# A nanobody interface on a Halobacteriovorax DUF4423 protein

The nanobody covered a largely helical surface of the DUF4423 domain-containing protein from Halobacteriovorax. This surface brought together a helix near the N terminus, a middle stretch of strand, loop and helix, and a helix toward the C terminus. All structures were computed, and every effect on binding was judged from a model's assessment of the predicted interface, not measured.

Target sequence: MDLLIEQRYVLEAISKGAKTLDKILESTGLDNSMINNIIPELLINNLIQYKNKEYSIDLSNTSLWKNEVNKKENIKQEIRDLLCSSVDLMHKEKALHLRKVYLSELEEKLLNIELARVEKLINDIYENKKEVDNVKNMKVVYWGYSNYRDMISLKGA

Starting nanobody sequence: QVQLVESGGGLVQPGGSLRLSCAASGFKFKKYAINWVRQPPGKGLEWVSDIDNKGEITTYADSVEGRFTIIRDNDKKMVYLQMTSLKTEDTAVYYCARGYGDLFAYNNPGGLDYEGQGTQVTVSS

The two are predicted to dock like this:
């Protein structure tokens, strides 16, 4: 199944404890019309189930579920859509800083030290979380760098 | 200091069995999923299996499903990979790696975060 970003967002909400249509609506902020189109498609594709008046992730075959939801094309679609959204958010938030720069060998080592500090901070925050939270409070954090020519050679890597 | 120490590798014949161990220290082990990845000779890293932080959800690469079993012991801060019906294609250095325990983490780069030194598995006649 090819996942739209809104379908993936509904899956995230359900996985974080949104068990009813009202809670899915509250958590995602998506409109009723969109939720009513998404939920049947997730049910038919066996990604969610409805039991005892509650929605939940369908874990009857966990490996199949994870391999299908997280297949490379679905991850590419999510990253594409989120990064495009980050361009629209640049003027209001710290959503994206993108620079094309030349780095010496030493400058590259210095950059990697700082990126490792960012990674450590995110891991420390993750370790201190006691419970899952409403998906509406989730932040998207991304960092890294690549050789510009390598990215062009992969056609939108 | 975050450490993951792999052990239990060795030389086995095709069809044989091995049990790999991963000893974790220096972080809140119960918070993280653990992955097994491997590097065959002259090739890049290949994901093998993962287990969530509670030990309730396991996943496997197609090439090893039905032959390998991942197990964790949160009290001992250990993860194991029970390998059976070994094939020559399973020859690799095996690493355990820390990752997040999210259902959406299959392609999360954090799943390869903090790797140990590895343990060699050689399947040969």
């Amino acid at each position: 199944m090819d996942l739209l970003i809104e379908q993936r967002y509904v899956l995230e909400a359900i996985s974080k404890g949104a068990k009813t249509l009202d809670k899915i609506l509250e958590s995602t902020g998506l409109d009723n019309s969109m939720i009513n189109n998404i939920i049947p498609e997730l049910l038919i594709n066996n990604l969610i189930q409805y039991k005892n008046k509650e929605y939940s992730i369908d874990l009857s075959n966990t490996s199949l579920w994870k391999n299908e939801v997280n297949k490379k094309e679905n991850i590419k679609q999510e990253i594409r859509d989120l990064l495009c959204s980050s361009v629209d958010l640049m003027h209001k938030e710290k959503a994206l800083h993108l620079r094309k720069v030349y780095l010496s060998e030493l400058e590259e080592k210095l950059l990697n030290i700082e990126l490792a500090r960012v990674e450590k901070l995110i891991n420390d925050i993750y370790e201190n979380k006691k419970e899952v939270d409403n998906v509406k409070n989730m932040k998207v954090v991304y960092w890294g760098y690549s050789n510009y020519r390598d990215m062009i050679s992969l056609k939108g890597a | 200091q975050v450490q993951l120490v792999e052990s239990g590798g060795g030389l086995v014949q095709p069809g044989g069995s091995l049990r790999l161990s991963c000893a974790a220290s220096g972080f809140k082990f119960k918070k993280y999923a653990i992955n097994w990845v491997r590097q065959p000779p002259g090739k890049g890293l290949e994901w093998v299996s993962d287990i969530d932080n509670k030990g309730e959800i396991t996943t496997y690469a197609d090439s090893v499903e039905g032959r390998f079993t991942i197990i964790r012991d949160n009290d001992k801060k250990m993860v194991y990979l029970q390998m059976t019906s070994l094939k020559t294609e399973d020859t690799a250095v095996y690493y355990c790696a820390r990752g997040y325990g999210d259902l959406f983490a299959y392609n999360n780069p954090g799943g390869l975060d903090y790797e140990g030194q590895g343990t060699q598995v050689t399947v040969s006649s």

Residues were numbered sequentially along each chain, not by an antibody scheme. Every substitution was made in the binder, and each mutant was built on and compared with the current lead, initially the starting design.

## The target's N-terminal helix and middle stretch

Ile57Ser/Phe104His was predicted to make the binder far less sticky toward the target. Phe104 had rested against target Arg8, Leu11, Glu12, Ser15, Trp65 and Val69, whereas histidine reached only Ser15. Ser57 lost the isoleucine's contact with target Thr62, and the binder shifted position. A polar ring probably suited the leucine and tryptophan surface poorly, although either substitution could have contributed.

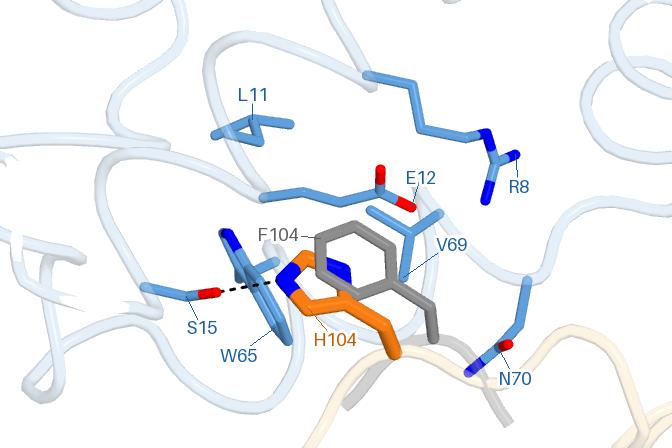
Phe104His is shown with target Leu11, Ser15 and Trp65, with the old side chain gray, the new one orange and target residues blue. These views use one predicted model apiece and draw its polar contacts as dashes; only those that persist from model to model count as bonds in the text.

Next to the current lead, Phe27His/Tyr106Phe was predicted to bind worse. His27 lost a marginal contact with target Glu127, while Phe106 gained packing against target Ile75, Glu78 and Ile79. Elsewhere, hydrogen bonds from binder Lys31 to target Tyr126 and from binder Tyr100 to target Asn123 disappeared, which may have outweighed the gains.

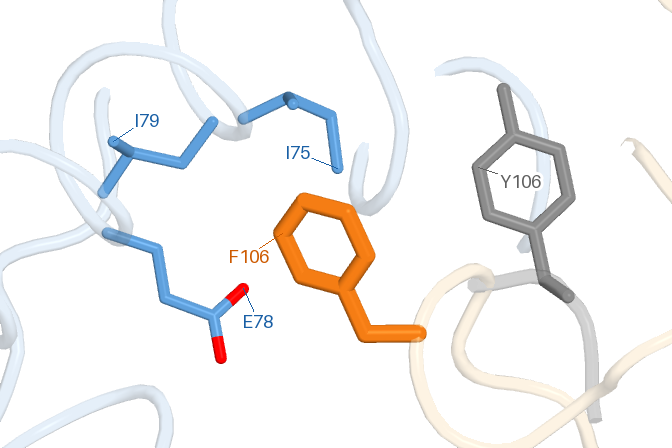
Tyr106Phe is shown beside target Ile75, Glu78 and Ile79, with the old binder laid onto the new pose.

With Lys28Ser/Thr59Tyr, modelled binding went down. Position 28 exchanged a hydrogen bond to target Asn128 for one to Glu127. Tyr59 reached target Asn70 but left Thr62 and Ser63, and the salt bridge between binder Asp50 and target Lys66 was lost. The bulky ring may have disturbed an area that threonine fitted compactly.

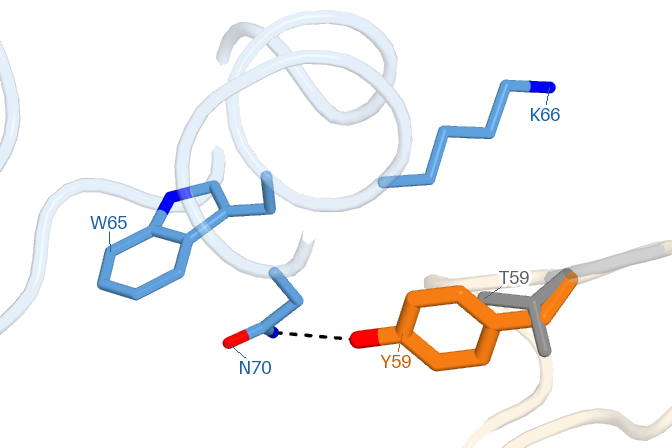
Thr59Tyr is shown near target Trp65, Lys66 and Asn70, with the old binder laid onto the new pose.

## The target's C-terminal helix

Set against the current lead, Lys31Thr/Tyr32His/Tyr100Phe/Asn107Phe was a weaker predicted binder. Thr31 lost the hydrogen bonds to target Tyr126 and Lys129, and His32 held target Glu127 but no longer lay against Tyr126. Phe100 lacked the hydroxyl needed to bond with target Asn123, and position 107 made no lasting contact before or after. A looser hold around Tyr126 was a plausible combined cause.

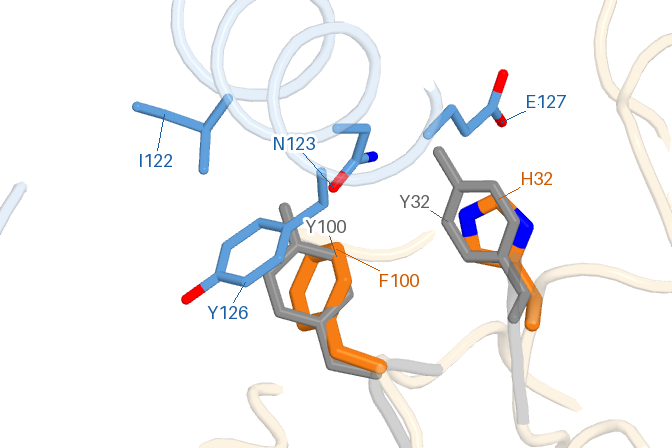
Tyr32His and Tyr100Phe are shown with target Ile122, Asn123, Tyr126 and Glu127.

Asp50Ser/Asn107Pro/Asp113Glu/Tyr114Phe was computed to be affinity-reducing. Neutral Ser50 gave up the salt bridge to target Lys66. Glu113 lost the hydrogen bond to target Asn123 yet kept a negative charge near target Glu119. Pro107 only grazed the target and Phe114 made no stable contact, so little appeared to compensate for the lost polar interactions.

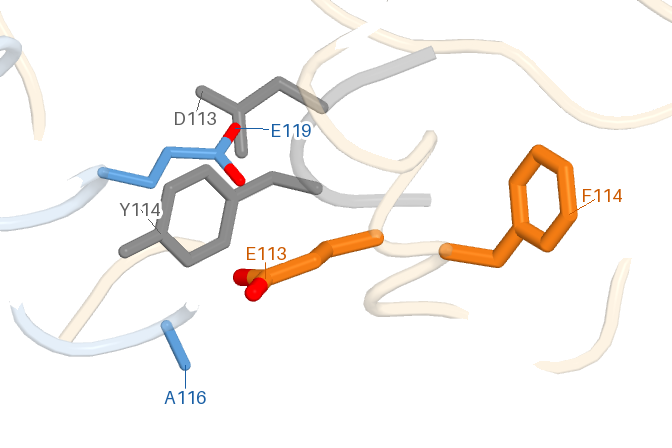
Asp113Glu and Tyr114Phe are shown near target Ala116 and Glu119, with the old binder laid onto the new pose.

## The surfaces around target Trp65 and Tyr126

For Tyr100Phe/Phe104Tyr, predicted affinity improved on the current lead. Phe100 traded the hydrogen bond to target Asn123 for packing against Ile122, while staying on Tyr126. Tyr104 retained target Leu11, Glu12, Ser15 and Trp65, reached target Ile57 and formed a backbone hydrogen bond to Arg8. Keeping large rings probably preserved nonpolar contact at both sites, though their contributions were not separated. This mutant became the current lead.

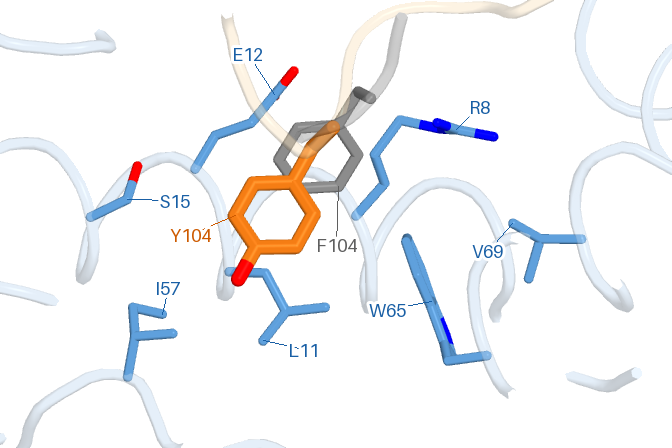
Phe104Tyr is shown among target Arg8, Leu11, Glu12, Ser15, Ile57 and Trp65.

Thr59Gly/Phe100Leu left the binder far less sticky in the prediction. Glycine, having no side chain, lost the threonine's contacts with target Lys66 and Asn67. Leu100 made a backbone hydrogen bond to target Tyr126 but did not reproduce the ring's packing there or at Ile122. The binder moved, and its Thr58 and Tyr60 lost backbone hydrogen bonds, suggesting that the disruption spread beyond the substituted positions.

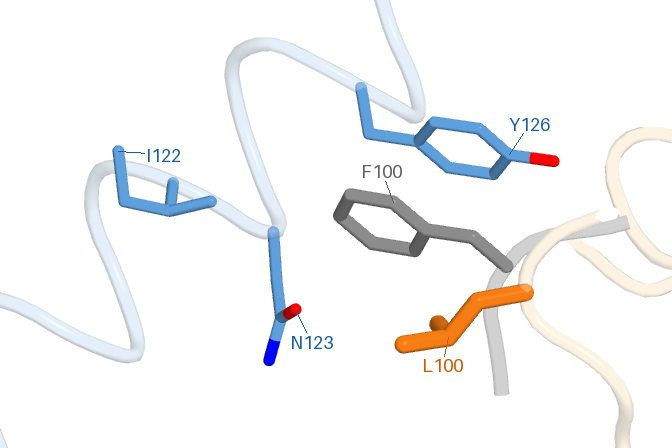
Phe100Leu is shown with target Ile122, Asn123 and Tyr126.

Compared with the current lead, Phe27Asn/Tyr32Phe/Asp50Glu/Gly101Ala was expected to bind far worse. It could not be placed reliably on the target, so no new contacts were available to explain the result. In the lead, binder Tyr32 had hydrogen-bonded to target Glu127, which a phenylalanine side chain cannot do, and the Gly101 backbone had bonded to target Tyr126.

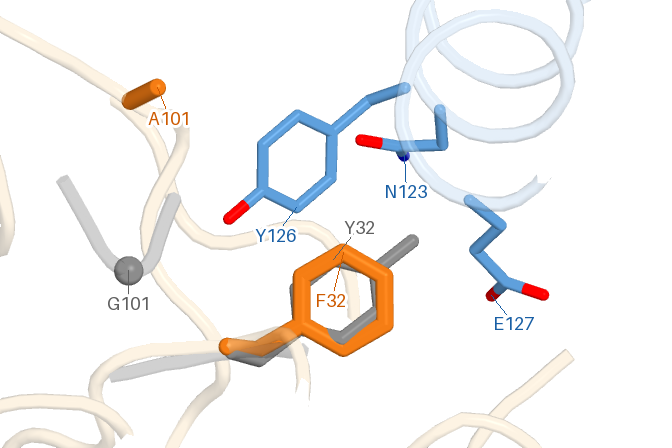
Tyr32Phe and Gly101Ala are shown near target Asn123, Tyr126 and Glu127, with the mutant laid onto the earlier design's pose.

Predicted binding fell sharply with Tyr106Ala/Asn107Asp. Tyr106 had lain against target Arg8, Ile75 and Glu78 and hydrogen-bonded to Glu78, whereas alanine kept only Ile75. Asp107 gained a salt bridge to target Lys66, but binder residues 57 to 59 lost contacts with target Ser63 and Asn67. The new charge pair apparently could not offset these losses.

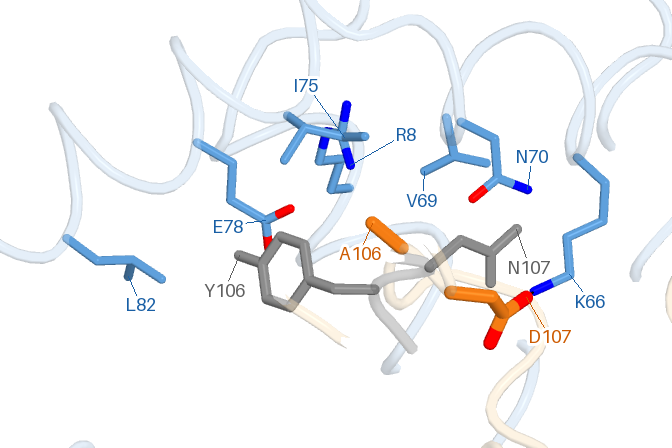
Tyr106Ala and Asn107Asp are shown with target Arg8, Lys66, Asn70, Ile75 and Glu78.

Tyr32Asn/Thr58Tyr/Arg98Gln/Asn107Pro was modelled as a much weaker binder than the current lead. No dependable arrangement of the complex emerged. Previously, binder Tyr32 and Arg98 had held target Glu127 through a hydrogen bond and a salt bridge, while Thr58 and Asn107 had met target Ser63 and Asn70. Replacing both of those Glu127 partners may have been costly, but the cause remained unresolved.

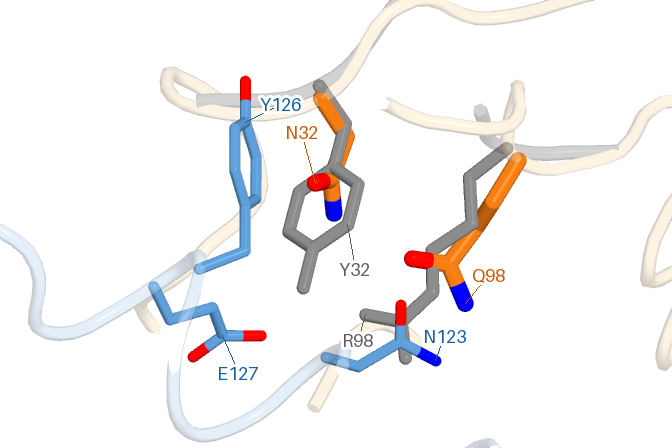
Tyr32Asn and Arg98Gln are shown near target Asn123, Tyr126 and Glu127, with the mutant laid onto the earlier design's pose.

Tyr32Trp/Phe100Tyr/Gly101Ser/Gly111Asn was predicted to be affinity-enhancing. Trp32 lay against target Asn123 and Tyr126 and still hydrogen-bonded to Glu127. The restored Tyr100 bonded to target Asn123 and the Ile122 backbone. Ser101 preserved the backbone bond to target Tyr126, and Asn111 formed no persistent contact. Rings able both to pack and to donate hydrogen bonds plausibly suited this partly polar helix. All four substitutions were carried forward as the current lead.

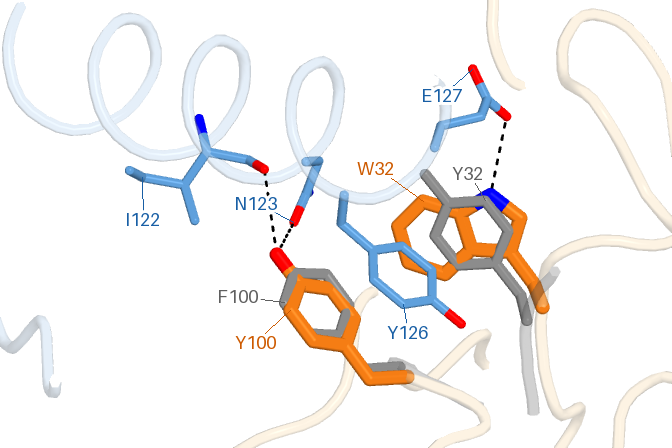
Tyr32Trp and Phe100Tyr are shown with target Ile122, Asn123, Tyr126 and Glu127.

For Lys31Glu/Trp32Phe, computed affinity declined from the current lead. Glu31 kept the backbone bond to target Tyr126 but lost the lysine's contacts with Glu127 and Lys129. Phe32 rested on target Tyr126 and Glu127 without a hydrogen bond. Removing a donor while adding negative charge near that glutamate probably made a poorer match.

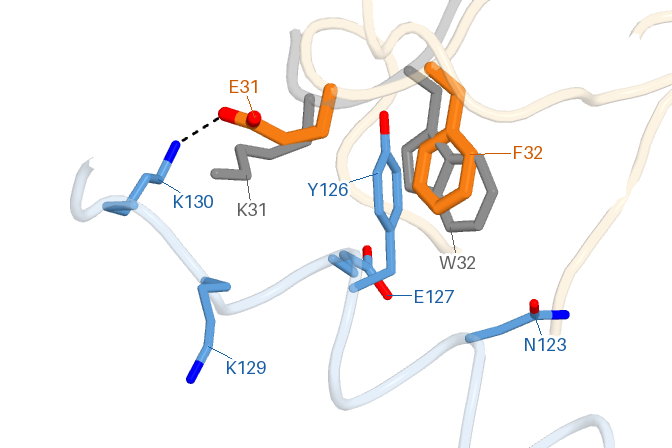
Lys31Glu and Trp32Phe are shown with target Asn123, Tyr126, Glu127 and Lys129.

## The region around target Arg8 and Glu78, and the interface margins

Trp32Ser/Tyr106Arg rendered the modelled binder far less sticky. Its position on the target was too uncertain for contacts to be read. The substitutions removed one ring from target Asn123 and Tyr126 and another from target Arg8 and Glu78. Arginine might in principle have paired with Glu78, but could also have been repelled by Arg8.

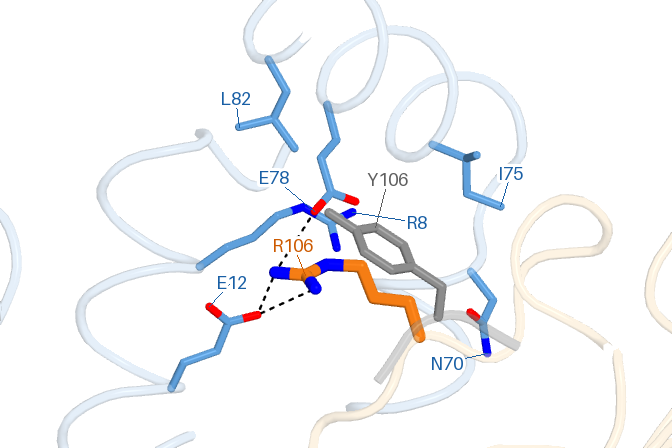
Tyr106Arg is shown with target Arg8, Glu12, Ile75 and Glu78.

Next to the current lead, Tyr100Phe/Ser101Tyr/Leu103Phe/Tyr106Asp was predicted to bind worse. Phe103 extended the leucine's contact with target Leu59 to Ser15, Ile57 and Trp65, and Tyr101 kept the backbone bond to target Tyr126. However, Phe100 lost its predecessor's hydrogen bonds, and Asp106 disengaged from target Arg8 and Glu78. A short acidic side chain probably matched Glu78 badly, although its share of the decline was unknown.

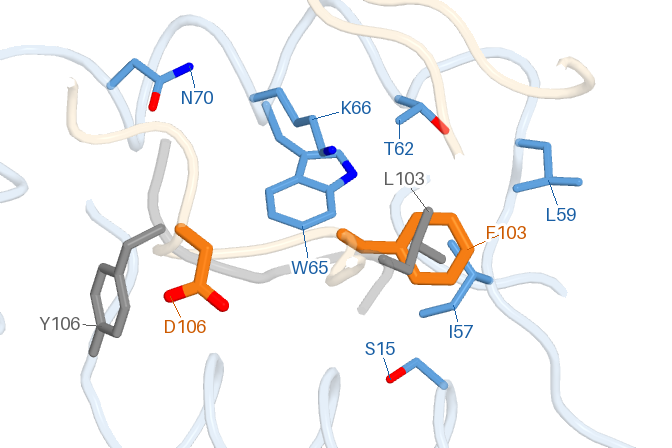
Leu103Phe and Tyr106Asp are shown with target Ser15, Ile57, Leu59, Trp65 and Asn70.

With Phe27Lys/Asn108Val, computed binding went down. Lys27 lost a glancing contact with target Glu127, and Val108 only brushed target Ile75, against which asparagine had packed. Elsewhere, some contacts formed and others broke, including that of binder Leu103 with target Leu59. These scattered changes did not clearly explain the result.

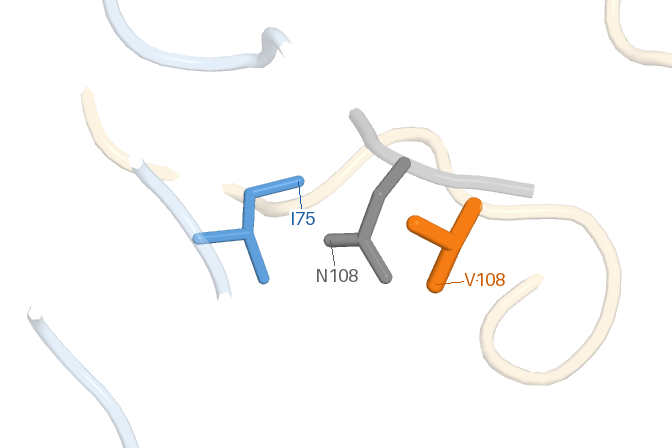
Asn108Val is shown beside target Ile75.

Set against the current lead, Phe27Met/Tyr104Leu was a stronger predicted binder. Leu104 kept the backbone bond to target Arg8 and nestled against Arg8, Leu11, Glu12 and Trp65, suggesting that this patch needed hydrophobic bulk but not necessarily a ring. Met27 remained marginal at target Glu127. Binder Thr58 and Glu65 also gained hydrogen bonds to target Thr62 and Ser63, respectively. This mutant became the current lead.

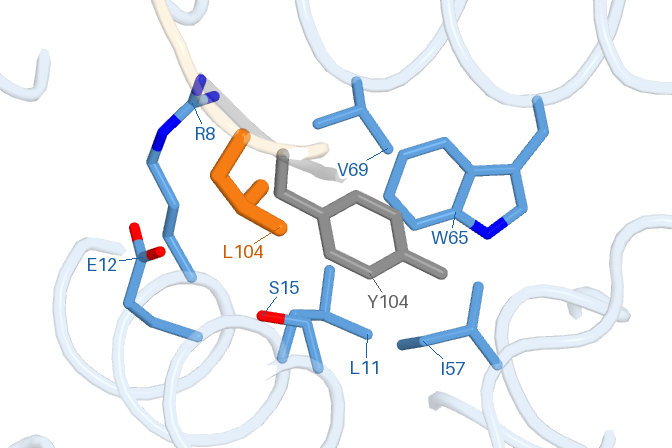
Tyr104Leu is shown among target Arg8, Leu11, Glu12 and Trp65.

Met27Phe/Asp113Ser was predicted to be roughly affinity-neutral. Ser113 replaced a like-charge approach to target Glu119 with a hydrogen bond and kept the bond to Asn123, while position 27 still only skimmed target Glu127. The contacts did not explain why this seemingly better chemistry brought no gain, and the current lead was retained.

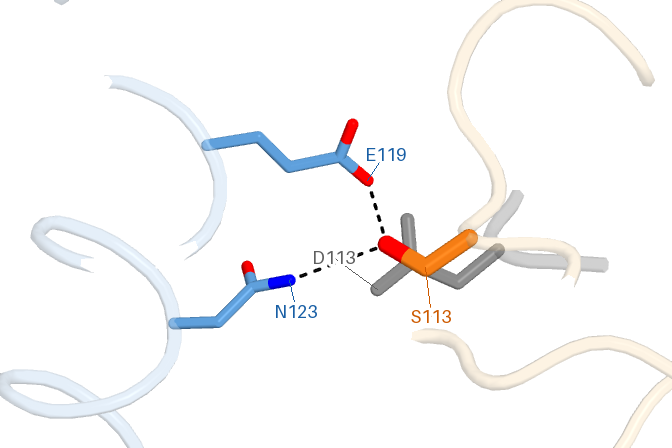
Asp113Ser is shown with target Glu119 and Asn123.

## The whole interface

The best design carried Phe27Met/Tyr32Trp/Gly101Ser/Phe104Leu/Gly111Asn relative to the start. It was predicted to bind far better than the starting design, and its interface was modelled with confidence.

Final nanobody sequence: QVQLVESGGGLVQPGGSLRLSCAASGMKFKKWAINWVRQPPGKGLEWVSDIDNKGEITTYADSVEGRFTIIRDNDKKMVYLQMTSLKTEDTAVYYCARGYSDLLAYNNPGNLDYEGQGTQVTVSS

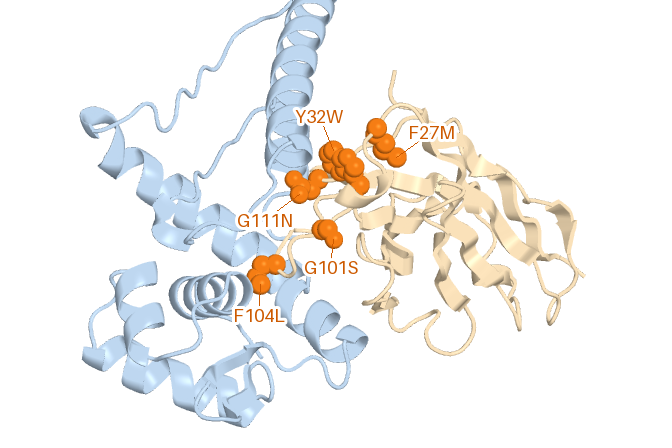
The final complex is shown with the target pale blue, the binder pale orange and the side chains that differ from the start as orange spheres.

Because substitutions always came in groups, preferences at single positions were inferences. Along the target's C-terminal helix, the predictions favored a ring with a hydrogen-bond donor at binder position 32, with tryptophan in the best design, and an aromatic residue at 100. They also favored keeping binder Lys28, Lys31 and Arg98 near target Glu127. Binder position 101 bonded through its backbone, with no clear side-chain requirement.

On the rest of the surface, the predictions favored a substantial hydrophobic side chain at binder position 104, against target Leu11 and Trp65. Leucine served there in the best design, alongside binder Leu103. They also favored binder Tyr106, which both packed against and hydrogen-bonded to target Glu78, and binder Asp50, Ile57 and Thr59 opposite target Thr62, Ser63 and Lys66.

The predictions disfavored mutants with small polar residues at binder position 32, histidine at 104, glycine or tyrosine at 59, or any of the tested replacements for Tyr106. Extra packing or a new salt bridge at one site was often not enough when established contacts were lost at another.